Researcher: The target is a polymerase beta nucleotidyltransferase domain-containing protein from Bacteria.
Target sequence: MGTKERWRRTRPLPEDIESRIKGLVRLFEEEGVLLAYLFGSFARGERGEDLDLAVLPGRENFPEIWEAVLDYLGSERFDLVNLRSAPLWFQFEIIRTGKMIYRKSIDIENDYELRVVKMYQDREPVRRRQHEIFKERLRTRWS
Starting binder: GNEEILQAAIASFREAINQPIGEDAESFIKEHAALQSLKATAERLIADPDISEENLEIAEILLDDIEQQIDYLETEDFLRRMNERFQ

Predicted structure:
Amino acid sequence: MGTKERWRRTRPLPEDIESRIKGLVRLFEEEGVLLAYLFGSFARGERGEDLDLAVLPGRENFPEIWEAVLDYLGSERFDLVNLRSAPLWFQFEIIRTGKMIYRKSIDIENDYELRVVKMYQDREPVRRRQHEIFKERLRTRWS
Amino acid sequence: GNEEILQAAIASFREAINQPIGEDAESFIKEHAALQSLKATAERLIADPDISEENLEIAEILLDDIEQQIDYLETEDFLRRMNERFQ
Repeated sequence: MGTKERWRRTRPLPEDIESRIKGLVRLFEEEGVLLAYLFGSFARGERGEDLDLAVLPGRENFPEIWEAVLDYLGSERFDLVNLRSAPLWFQFEIIRTGKMIYRKSIDIENDYELRVVKMYQDREPVRRRQHEIFKERLRTRWS
Repeated sequence: GNEEILQAAIASFREAINQPIGEDAESFIKEHAALQSLKATAERLIADPDISEENLEIAEILLDDIEQQIDYLETEDFLRRMNERFQ
């Protein structure tokens, strides 16, 4: 019992992970996922130890999506983010730095990403002030 | 040596942070490349086994500051590109 379960937690990702990412598309479609992003090292074209994925579910089935990804990969070396519950800064980081690997439609992608960007831009005065404070700190530190 | 390289990187970074950030794609490419070069220099210093503990600490703080500036630049470039895409 314990040895096989421990193997799943420590098992490296399959050697053919890049081709298996294509198979995730069909899994996401079957599970009613609206959008899926790859982020982290794999989105940068690098091979990491963990696969970083984010999904926008179409219904309240995130645990089922998680289990399906686990069964498909055969490894617990992945992170799956539920975009419906992720904080705004994280949603923004994922759309900025990630790569879209599944979308149900271009309209859904555009509507979602526009909403995230607009919500993020509403914080512009705060971000500008934070950056001004940061630059003053840098001027002092590196004088 | 490492001290001279570190001080040159600090001077270059100081010059970079005293300039206003450009608002177009060409400015982003130039400014981003300059910061990436400084990042690579700081990373080499940190990885050098002969670096003193004092200079290692300074290089690590410098790298963190460079990375925060890169993130800000990349965020502003992304927002510019998104505004063009949706406007």

Modeller: Every effect on binding discussed here is a computational call, based on how a structure prediction model scored the interface. The structures are predicted too; nothing has been measured.

Researcher: The first variant combines two mutations, Asn18 to Arg and Asp65 to Glu. Asn18, in the binder's helix 1, hydrogen-bonds to the target's Arg139. Asp65, in helix 3, packs on the target's Leu138 and Arg141, forms a salt bridge with Arg141 and hydrogen-bonds to Trp142. Is the pair favourable or unfavourable for binding?

Modeller: Unfavourable, by prediction, so the starting binder remains the working design. Glu65 keeps the salt bridge and the hydrogen bond, and also packs on the target's Phe134 and Trp142. Arg18 makes no steady contact, and Ile17 loses a backbone hydrogen bond to the target's Lys135. Arg18 may be repelled by the target's Arg139, since both are positive, but the two mutations weren't separated.

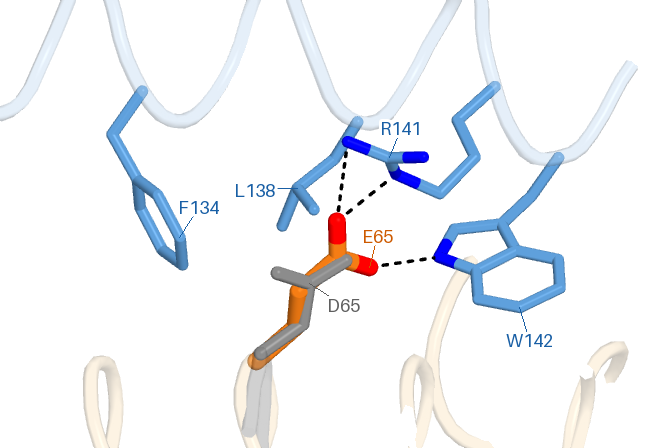
Close-up of Asp65 to Glu, with the old side chain in gray, the new one in orange and the target's Phe134, Leu138, Arg141 and Trp142 in blue. Here and below, any dashes link polar atoms that lie close in one sampled model; the text counts only contacts that most of the models share.

Researcher: Next, Leu62 to Tyr with Tyr72 to Ile, both in helix 3. Leu62 packs on the target's Trp142, and Tyr72 on its His131. Does this make a weaker binder of the target?

Modeller: Yes, weaker, according to the model, and the working design stays as it was. Yet Tyr62 still packs on Trp142, while Ile72 keeps His131 and adds Phe134. The one listed loss is Ile17's backbone hydrogen bond to the target's Lys135. The contacts don't really explain the result.

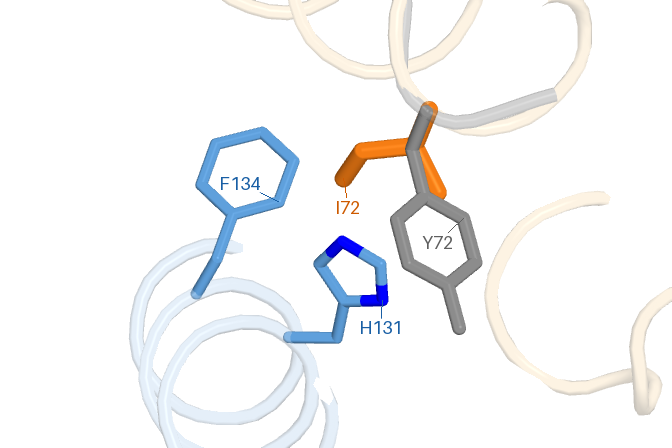
Close-up of Tyr72 to Ile, with the target's His131 and Phe134.

Researcher: Now Asp65 to Leu and Phe78 to Pro. Asp65 holds the target's Arg141 and Trp142 as before. Phe78, further along helix 3, packs on the target's Phe92, Ile95 and Arg96. Does the variant reduce binding?

Modeller: Yes, and the predicted drop is large. The working design is unchanged. The model can't place this variant reliably on the target, so there are no new contacts to read. Proline tends to break helices, and leucine can't form a salt bridge with Arg141; either could contribute.

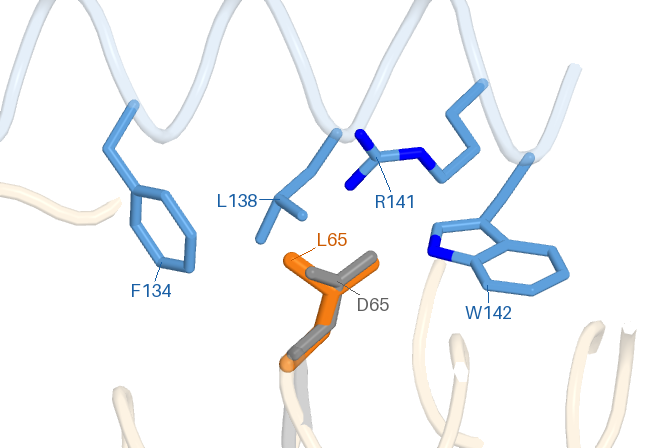
Close-up of Asp65 to Leu, with the variant laid onto the earlier design's pose beside the target's Phe134, Leu138, Arg141 and Trp142.

Researcher: Back to the working design, with Gln69 to Val and Thr75 to Ile in helix 3. Gln69 only grazes the target's His131 and Phe134, while Thr75 packs on its Phe92. What happens to binding?

Modeller: It probably improves. Ile75 packs on the target's Phe92, Arg96 and Tyr120, though Val69 still makes only marginal contact, now with Phe134 and Leu138. Ile17's backbone hydrogen bond to Lys135 is lost along the way. A larger, greasier side chain at 75 plausibly suits the aromatic Phe92 and Tyr120. The working design now carries Val69 and Ile75.

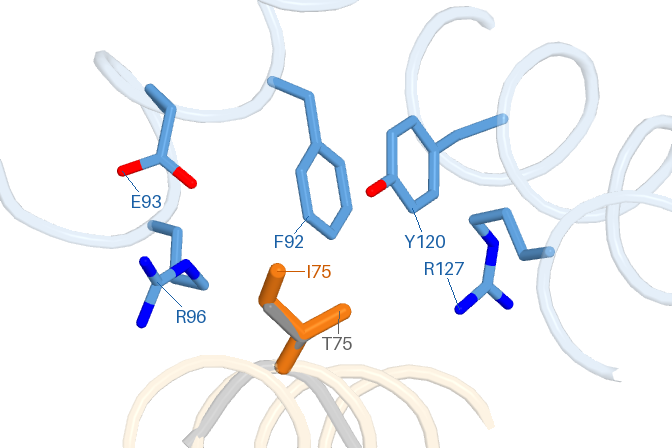
Close-up of Thr75 to Ile, with the target's Phe92, Glu93, Arg96, Tyr120 and Arg127.

Researcher: On that design, take Leu62 to Val with Glu76 to Leu. Leu62 packs on the target's Trp142. Glu76, also in helix 3, forms a salt bridge with the target's Arg127 but sits near Glu124, which has the same charge. Would this tighten or loosen the grip?

Modeller: Loosen it, the prediction suggests, so the working design doesn't change. Val62 still packs on Trp142, but Leu76 finds no steady contact. Leucine has no charge to pair with Arg127, which may be part of the cost, though the variant can't rule out a contribution from Val62.

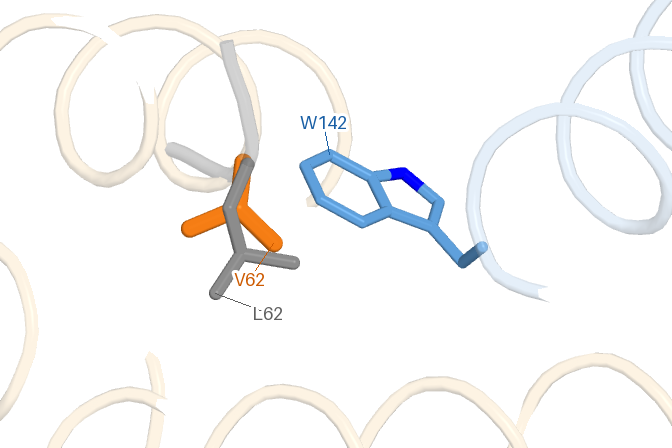
Close-up of Leu62 to Val, with the target's Trp142.

Researcher: Next, Gln19 to Met and Asp71 to Leu. Gln19 lies in a loop, and its backbone hydrogen-bonds to the target's Lys135. Asp71, in helix 3, just brushes the target's Arg96. Is it true that binding would be unaffected?

Modeller: Yes, essentially unaffected, as far as the model can tell, and the working design is kept. Met19 merely brushes Lys135, without the steady backbone bond, and Leu71 touches Arg96 as lightly as before. Neither original side chain seems to carry much of the interface.

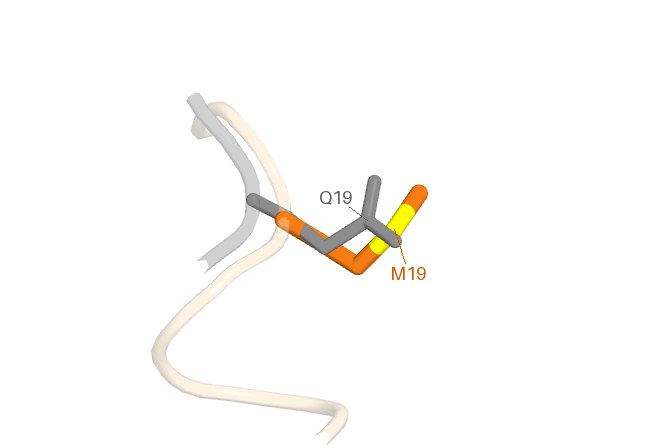
Close-up of Gln19 to Met, where no target residue is close enough to be drawn.

Researcher: What about Glu74 to Gln and Met82 to Phe, both in helix 3? Glu74 forms a salt bridge with the target's Arg96, and Met82 packs on its Val117. Favourable or unfavourable?

Modeller: Neither; it looks neutral in the prediction, and the working design stands. Gln74 gives up the salt bridge and only skims Arg96. Phe82 spreads over the target's Glu113, Leu114 and Val117, while Phe78 loses its packing on Ile95. The gains and losses may roughly cancel.

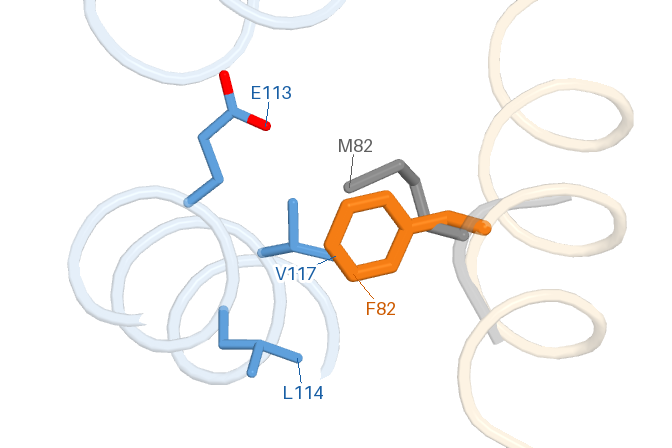
Close-up of Met82 to Phe, with the target's Glu113, Leu114 and Val117.

Researcher: Then Tyr72 to Ser with Phe78 to Arg. Tyr72 packs on the target's His131, and Phe78 on its Phe92, Ile95 and Arg96. Does this make a weaker binder?

Modeller: Yes, much weaker by the model's reckoning, so the working design is retained. No dependable placement comes out, and the new contacts can't be described. Arg78 would bring a positive charge to a greasy patch that already includes the target's Arg96, a likely mismatch. Ser72, much smaller than tyrosine, may add to the loss.

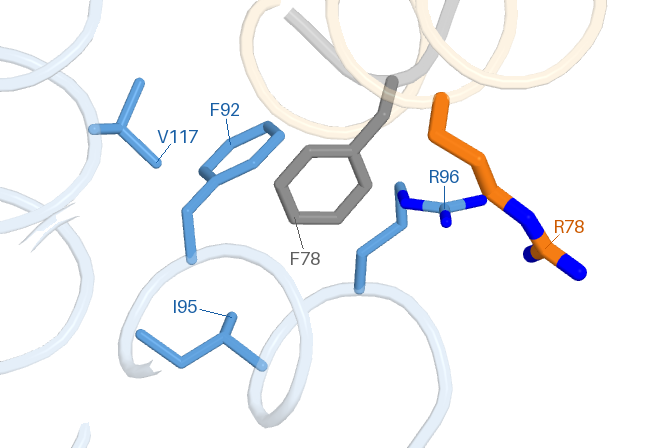
Close-up of Phe78 to Arg, with the target's Phe92, Ile95, Arg96 and Val117.

Researcher: A milder swap there: Phe78 to Ile, together with Ile61 to Ala. Ile61, in helix 3, packs on the target's Arg141 and Trp142. Does it reduce binding?

Modeller: Yes, again with a large predicted loss, and the working design holds its place. The model gives no trustworthy pose, so the contacts are unknown. Isoleucine is greasy but lacks phenylalanine's ring, and alanine is much smaller than isoleucine. Both could matter, and this variant can't divide the blame.

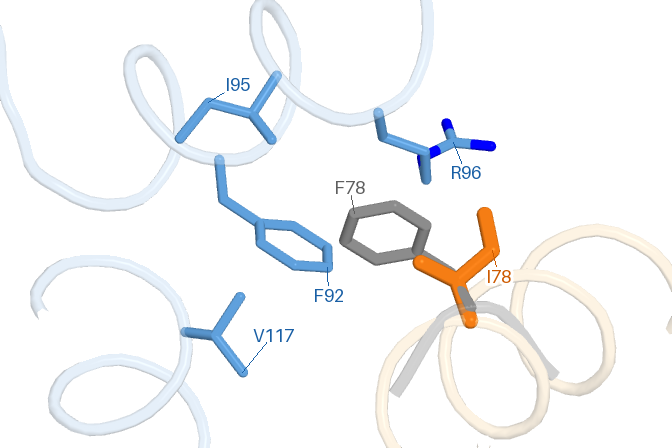
Close-up of Phe78 to Ile, with the target's Phe92, Ile95, Arg96 and Val117.

Researcher: Now Pro20 to Asp and Gln68 to Met. Pro20, in the loop, has no steady contact with the target. Gln68, in helix 3, packs on the target's Phe134. What happens to binding?

Modeller: It probably stays level, and the working design is carried on unaltered. Asp20 still has no steady partner, and Met68 packs on Phe134 just as glutamine did. With the contacts so similar, a flat result is unsurprising.

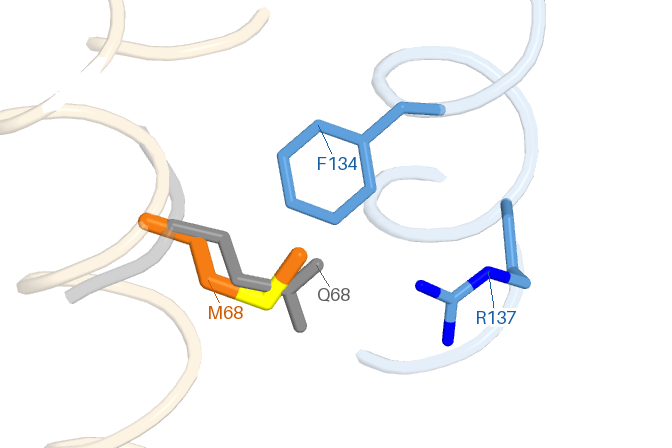
Close-up of Gln68 to Met, with the target's Phe134 and Arg137.

Researcher: Next come two methionines, Ile17 to Met and Leu62 to Met. Ile17, in helix 1, packs on the target's Leu138 and Arg139, and its backbone hydrogen-bonds to Arg139. Leu62 packs on Trp142. Would they tighten or loosen the grip?

Modeller: Loosen it, on the model's estimate, so the working design is left alone. Met17 keeps the backbone bond and packs on Leu138 and Trp142, but no longer on Arg139. Met62 still packs on Trp142. These modest shifts don't clearly account for the loss.

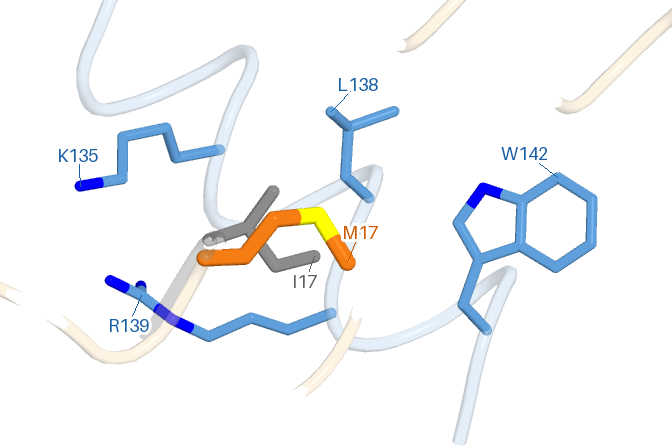
Close-up of Ile17 to Met, with the target's Lys135, Leu138, Arg139 and Trp142.

Researcher: Take Ile21 to Trp and Ile75 to Asp. Ile21, in the loop, makes only faint contact with the target's His131 and Lys135. Ile75 packs on Phe92, Arg96 and Tyr120. Would binding be unaffected?

Modeller: No, it would drop sharply, the model predicts, and the working design remains. Trp21 packs on Lys135. Asp75 gains a salt bridge with Arg96 but loses Tyr120 and sits near the like-charged Glu93. Elsewhere, Phe13 loses Leu138, and the hydrogen bonds from Asn18 to Arg139 and from Gln19's backbone to Lys135 disappear. Ile17 does gain Trp142, and Val69 gains Phe134. A charge at 75 probably suits this largely greasy pocket poorly, though Trp21 may share the blame.

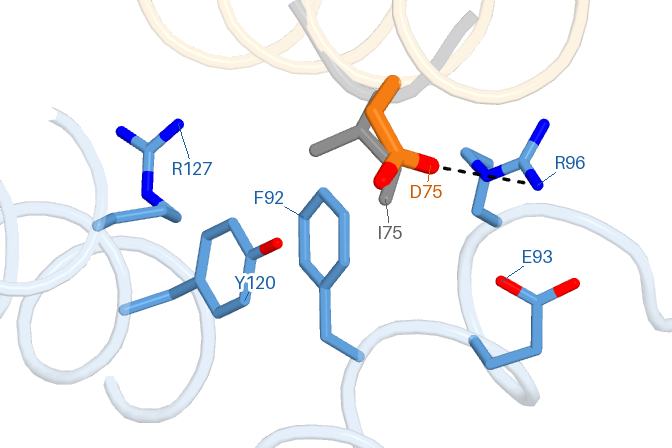
Close-up of Ile75 to Asp, with the target's Phe92, Glu93, Arg96, Tyr120 and Arg127.

Researcher: Further along helix 3, Met82 to Gln and Arg85 to Thr. Met82 packs on the target's Val117. Arg85 hydrogen-bonds to Asn110 and forms a salt bridge with Glu113. Favourable or unfavourable?

Modeller: Unfavourable, in the model's view, and the working design persists. Gln82 still packs on Val117, but Thr85 reaches nothing steadily. Phe78 also loses Ile95, and Phe86 loses Asn110. Threonine is short and uncharged, so it can't replace arginine's pairing with Glu113, a plausible part of the loss.

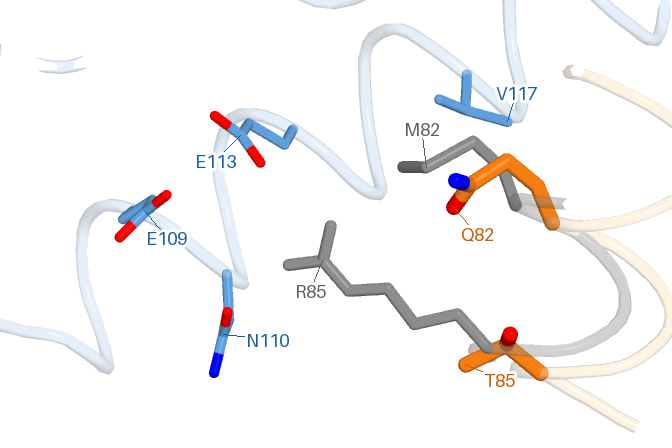
Close-up of Met82 to Gln and Arg85 to Thr, with the target's Glu109, Asn110, Glu113 and Val117.

Researcher: Now Leu62 to Val with Phe86 to Met. Leu62 packs on the target's Trp142. Phe86, near the end of helix 3, packs on Asn110 and Leu114. Does this make a weaker binder?

Modeller: Yes, weaker, as modelled, which leaves the working design in place. Val62 keeps Trp142, while Met86 holds Leu114 but not Asn110. Gln19's backbone bond to Lys135 also goes. Losing the aromatic ring at 86 may hurt, but Val62 came with it.

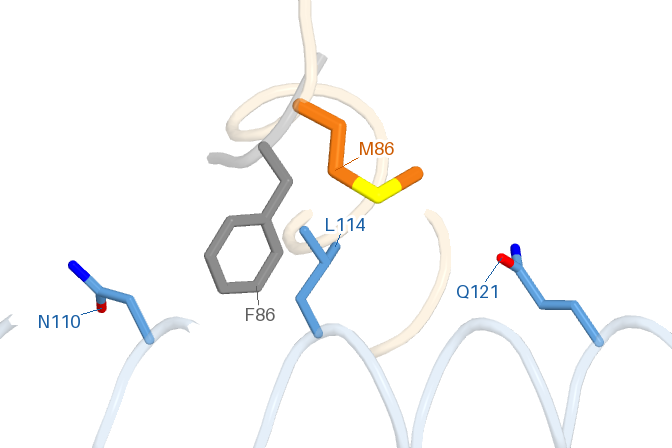
Close-up of Phe86 to Met, with the target's Asn110, Leu114 and Gln121.

Researcher: Asp65 to Glu returns, this time with Leu79 to Lys. Asp65 still engages the target's Leu138, Arg141 and Trp142. Leu79, in helix 3, packs on Phe92, Tyr120 and Gln121. Does the variant reduce binding?

Modeller: Yes, with a large predicted drop, so the working design isn't replaced. The pose is too uncertain to list contacts. Putting lysine's charge against the target's Phe92 and Tyr120 is a likely problem. Glu65 kept its contacts in the first variant, where the loss was smaller, but that was a different background, so the comparison is only suggestive.

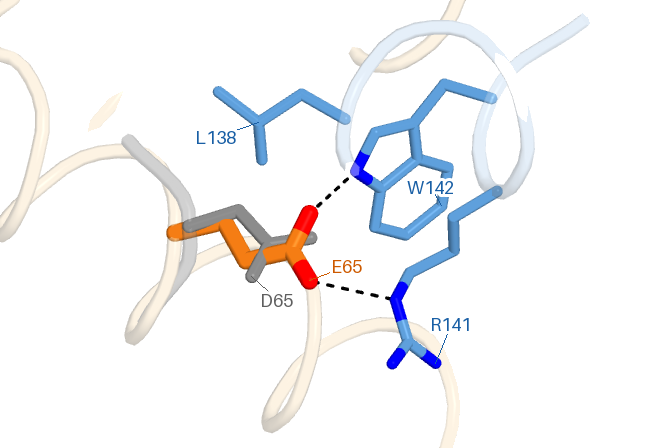
Close-up of Asp65 to Glu, with the target's Leu138, Arg141 and Trp142.

Researcher: Back to the loop: Ile21 to Tyr, with Asn83 to Glu in helix 3. Ile21 barely reaches the target's His131 and Lys135, and Asn83 hydrogen-bonds to Gln121. What happens to binding?

Modeller: It probably improves. Tyr21 hydrogen-bonds to His131 and packs on both His131 and Lys135. Glu83 has no steady contact, so the bond to Gln121 is gone. Tyrosine offers both a ring and a polar group, which plausibly helps beside His131, though Glu83's share is unknown. The working design now adds Tyr21 and Glu83 to Val69 and Ile75.

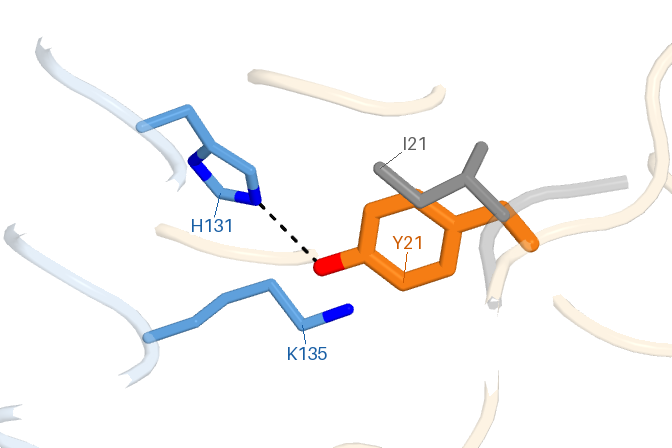
Close-up of Ile21 to Tyr, with the target's His131 and Lys135.

Researcher: On this design, both phenylalanines become leucine: Phe78 to Leu and Phe86 to Leu. Phe78 packs on the target's Phe92, Ile95 and Arg96, and Phe86 on Asn110 and Leu114. Would that tighten or loosen the grip?

Modeller: Loosen it, and by a wide margin in the prediction, so the working design stays put. Leu78 keeps only Phe92, and Leu86 has no steady contact. Leucine is greasy but smaller and has no ring, so it probably fills these sites less well.

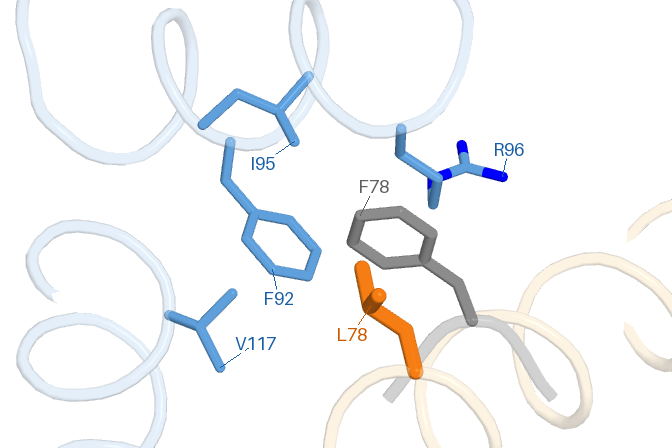
Close-up of Phe78 to Leu, with the target's Phe92, Ile95, Arg96 and Val117.

Researcher: In helix 1, Arg14 to Val and Ile17 to Val. Arg14 hydrogen-bonds to the backbone of the target's Trp142. Ile17 packs on Leu138 and Arg139, with a backbone hydrogen bond to Arg139. Would binding be unaffected?

Modeller: Yes, essentially unaffected, on the model's estimate, and the working design is still the one to beat. Val14 packs on Trp142 instead of bonding to its backbone. Val17 keeps Leu138 but loses both contacts with Arg139. Tyr72 and Ile75 each gain packing on the target's Arg127, which may help offset those losses.

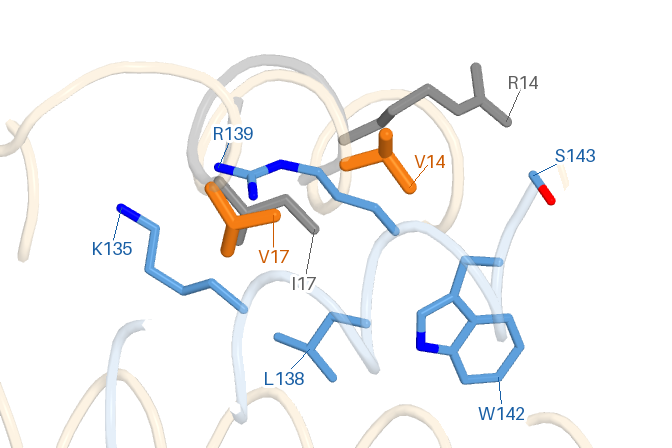
Close-up of Arg14 to Val and Ile17 to Val, with the target's Lys135, Leu138, Arg139, Trp142 and Ser143.

Researcher: Which design comes out on top?

Modeller: The one carrying Tyr21, Val69, Ile75 and Glu83, with a large predicted gain over the starting binder.
Best design: GNEEILQAAIASFREAINQPYGEDAESFIKEHAALQSLKATAERLIADPDISEENLEIAEILLDDIEQVIDYLEIEDFLRRMEERFQ

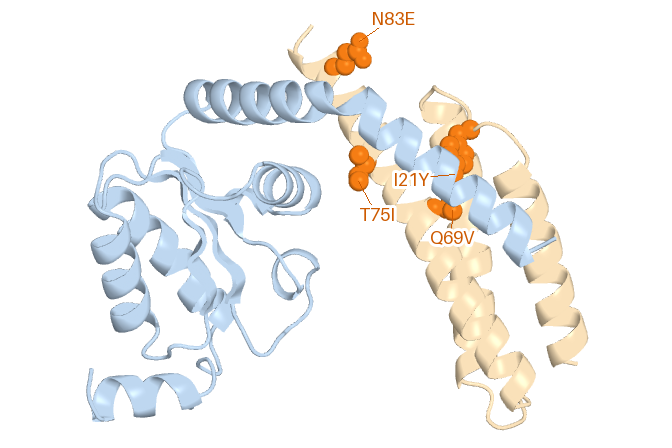
The whole complex, with the target in pale blue, the binder in pale orange and the side chains that differ from the start as orange spheres.

Researcher: So what does this target want from a binder?

Modeller: The predictions favor a helix 3 that lays greasy and aromatic side chains along the target. Phe78 looks central: proline, arginine, isoleucine and leucine there all came with large losses, though always beside a second mutation. Phe86 also seems best kept aromatic, and position 75 favors isoleucine over aspartate. Leu79 probably needs to stay greasy. Leu62 is best left alone, since tyrosine, valine and methionine all appeared in weaker variants, for reasons the contacts don't show.

Charges belong at the edges, opposite their partners: Asp65 with the target's Arg141, Glu76 with Arg127, and Arg85 with Glu113. In the loop, tyrosine at 21 is favored, reaching His131 and Lys135.

Positions 14, 19, 20, 68, 71 and 74 tolerated the changes tried, as did 17 with valine and 82 with phenylalanine. What to avoid is proline within helix 3, charge facing the patch around Phe92 and Tyr120, and smaller stand-ins for the key phenylalanines. Because every variant paired two mutations, these are leanings rather than proofs.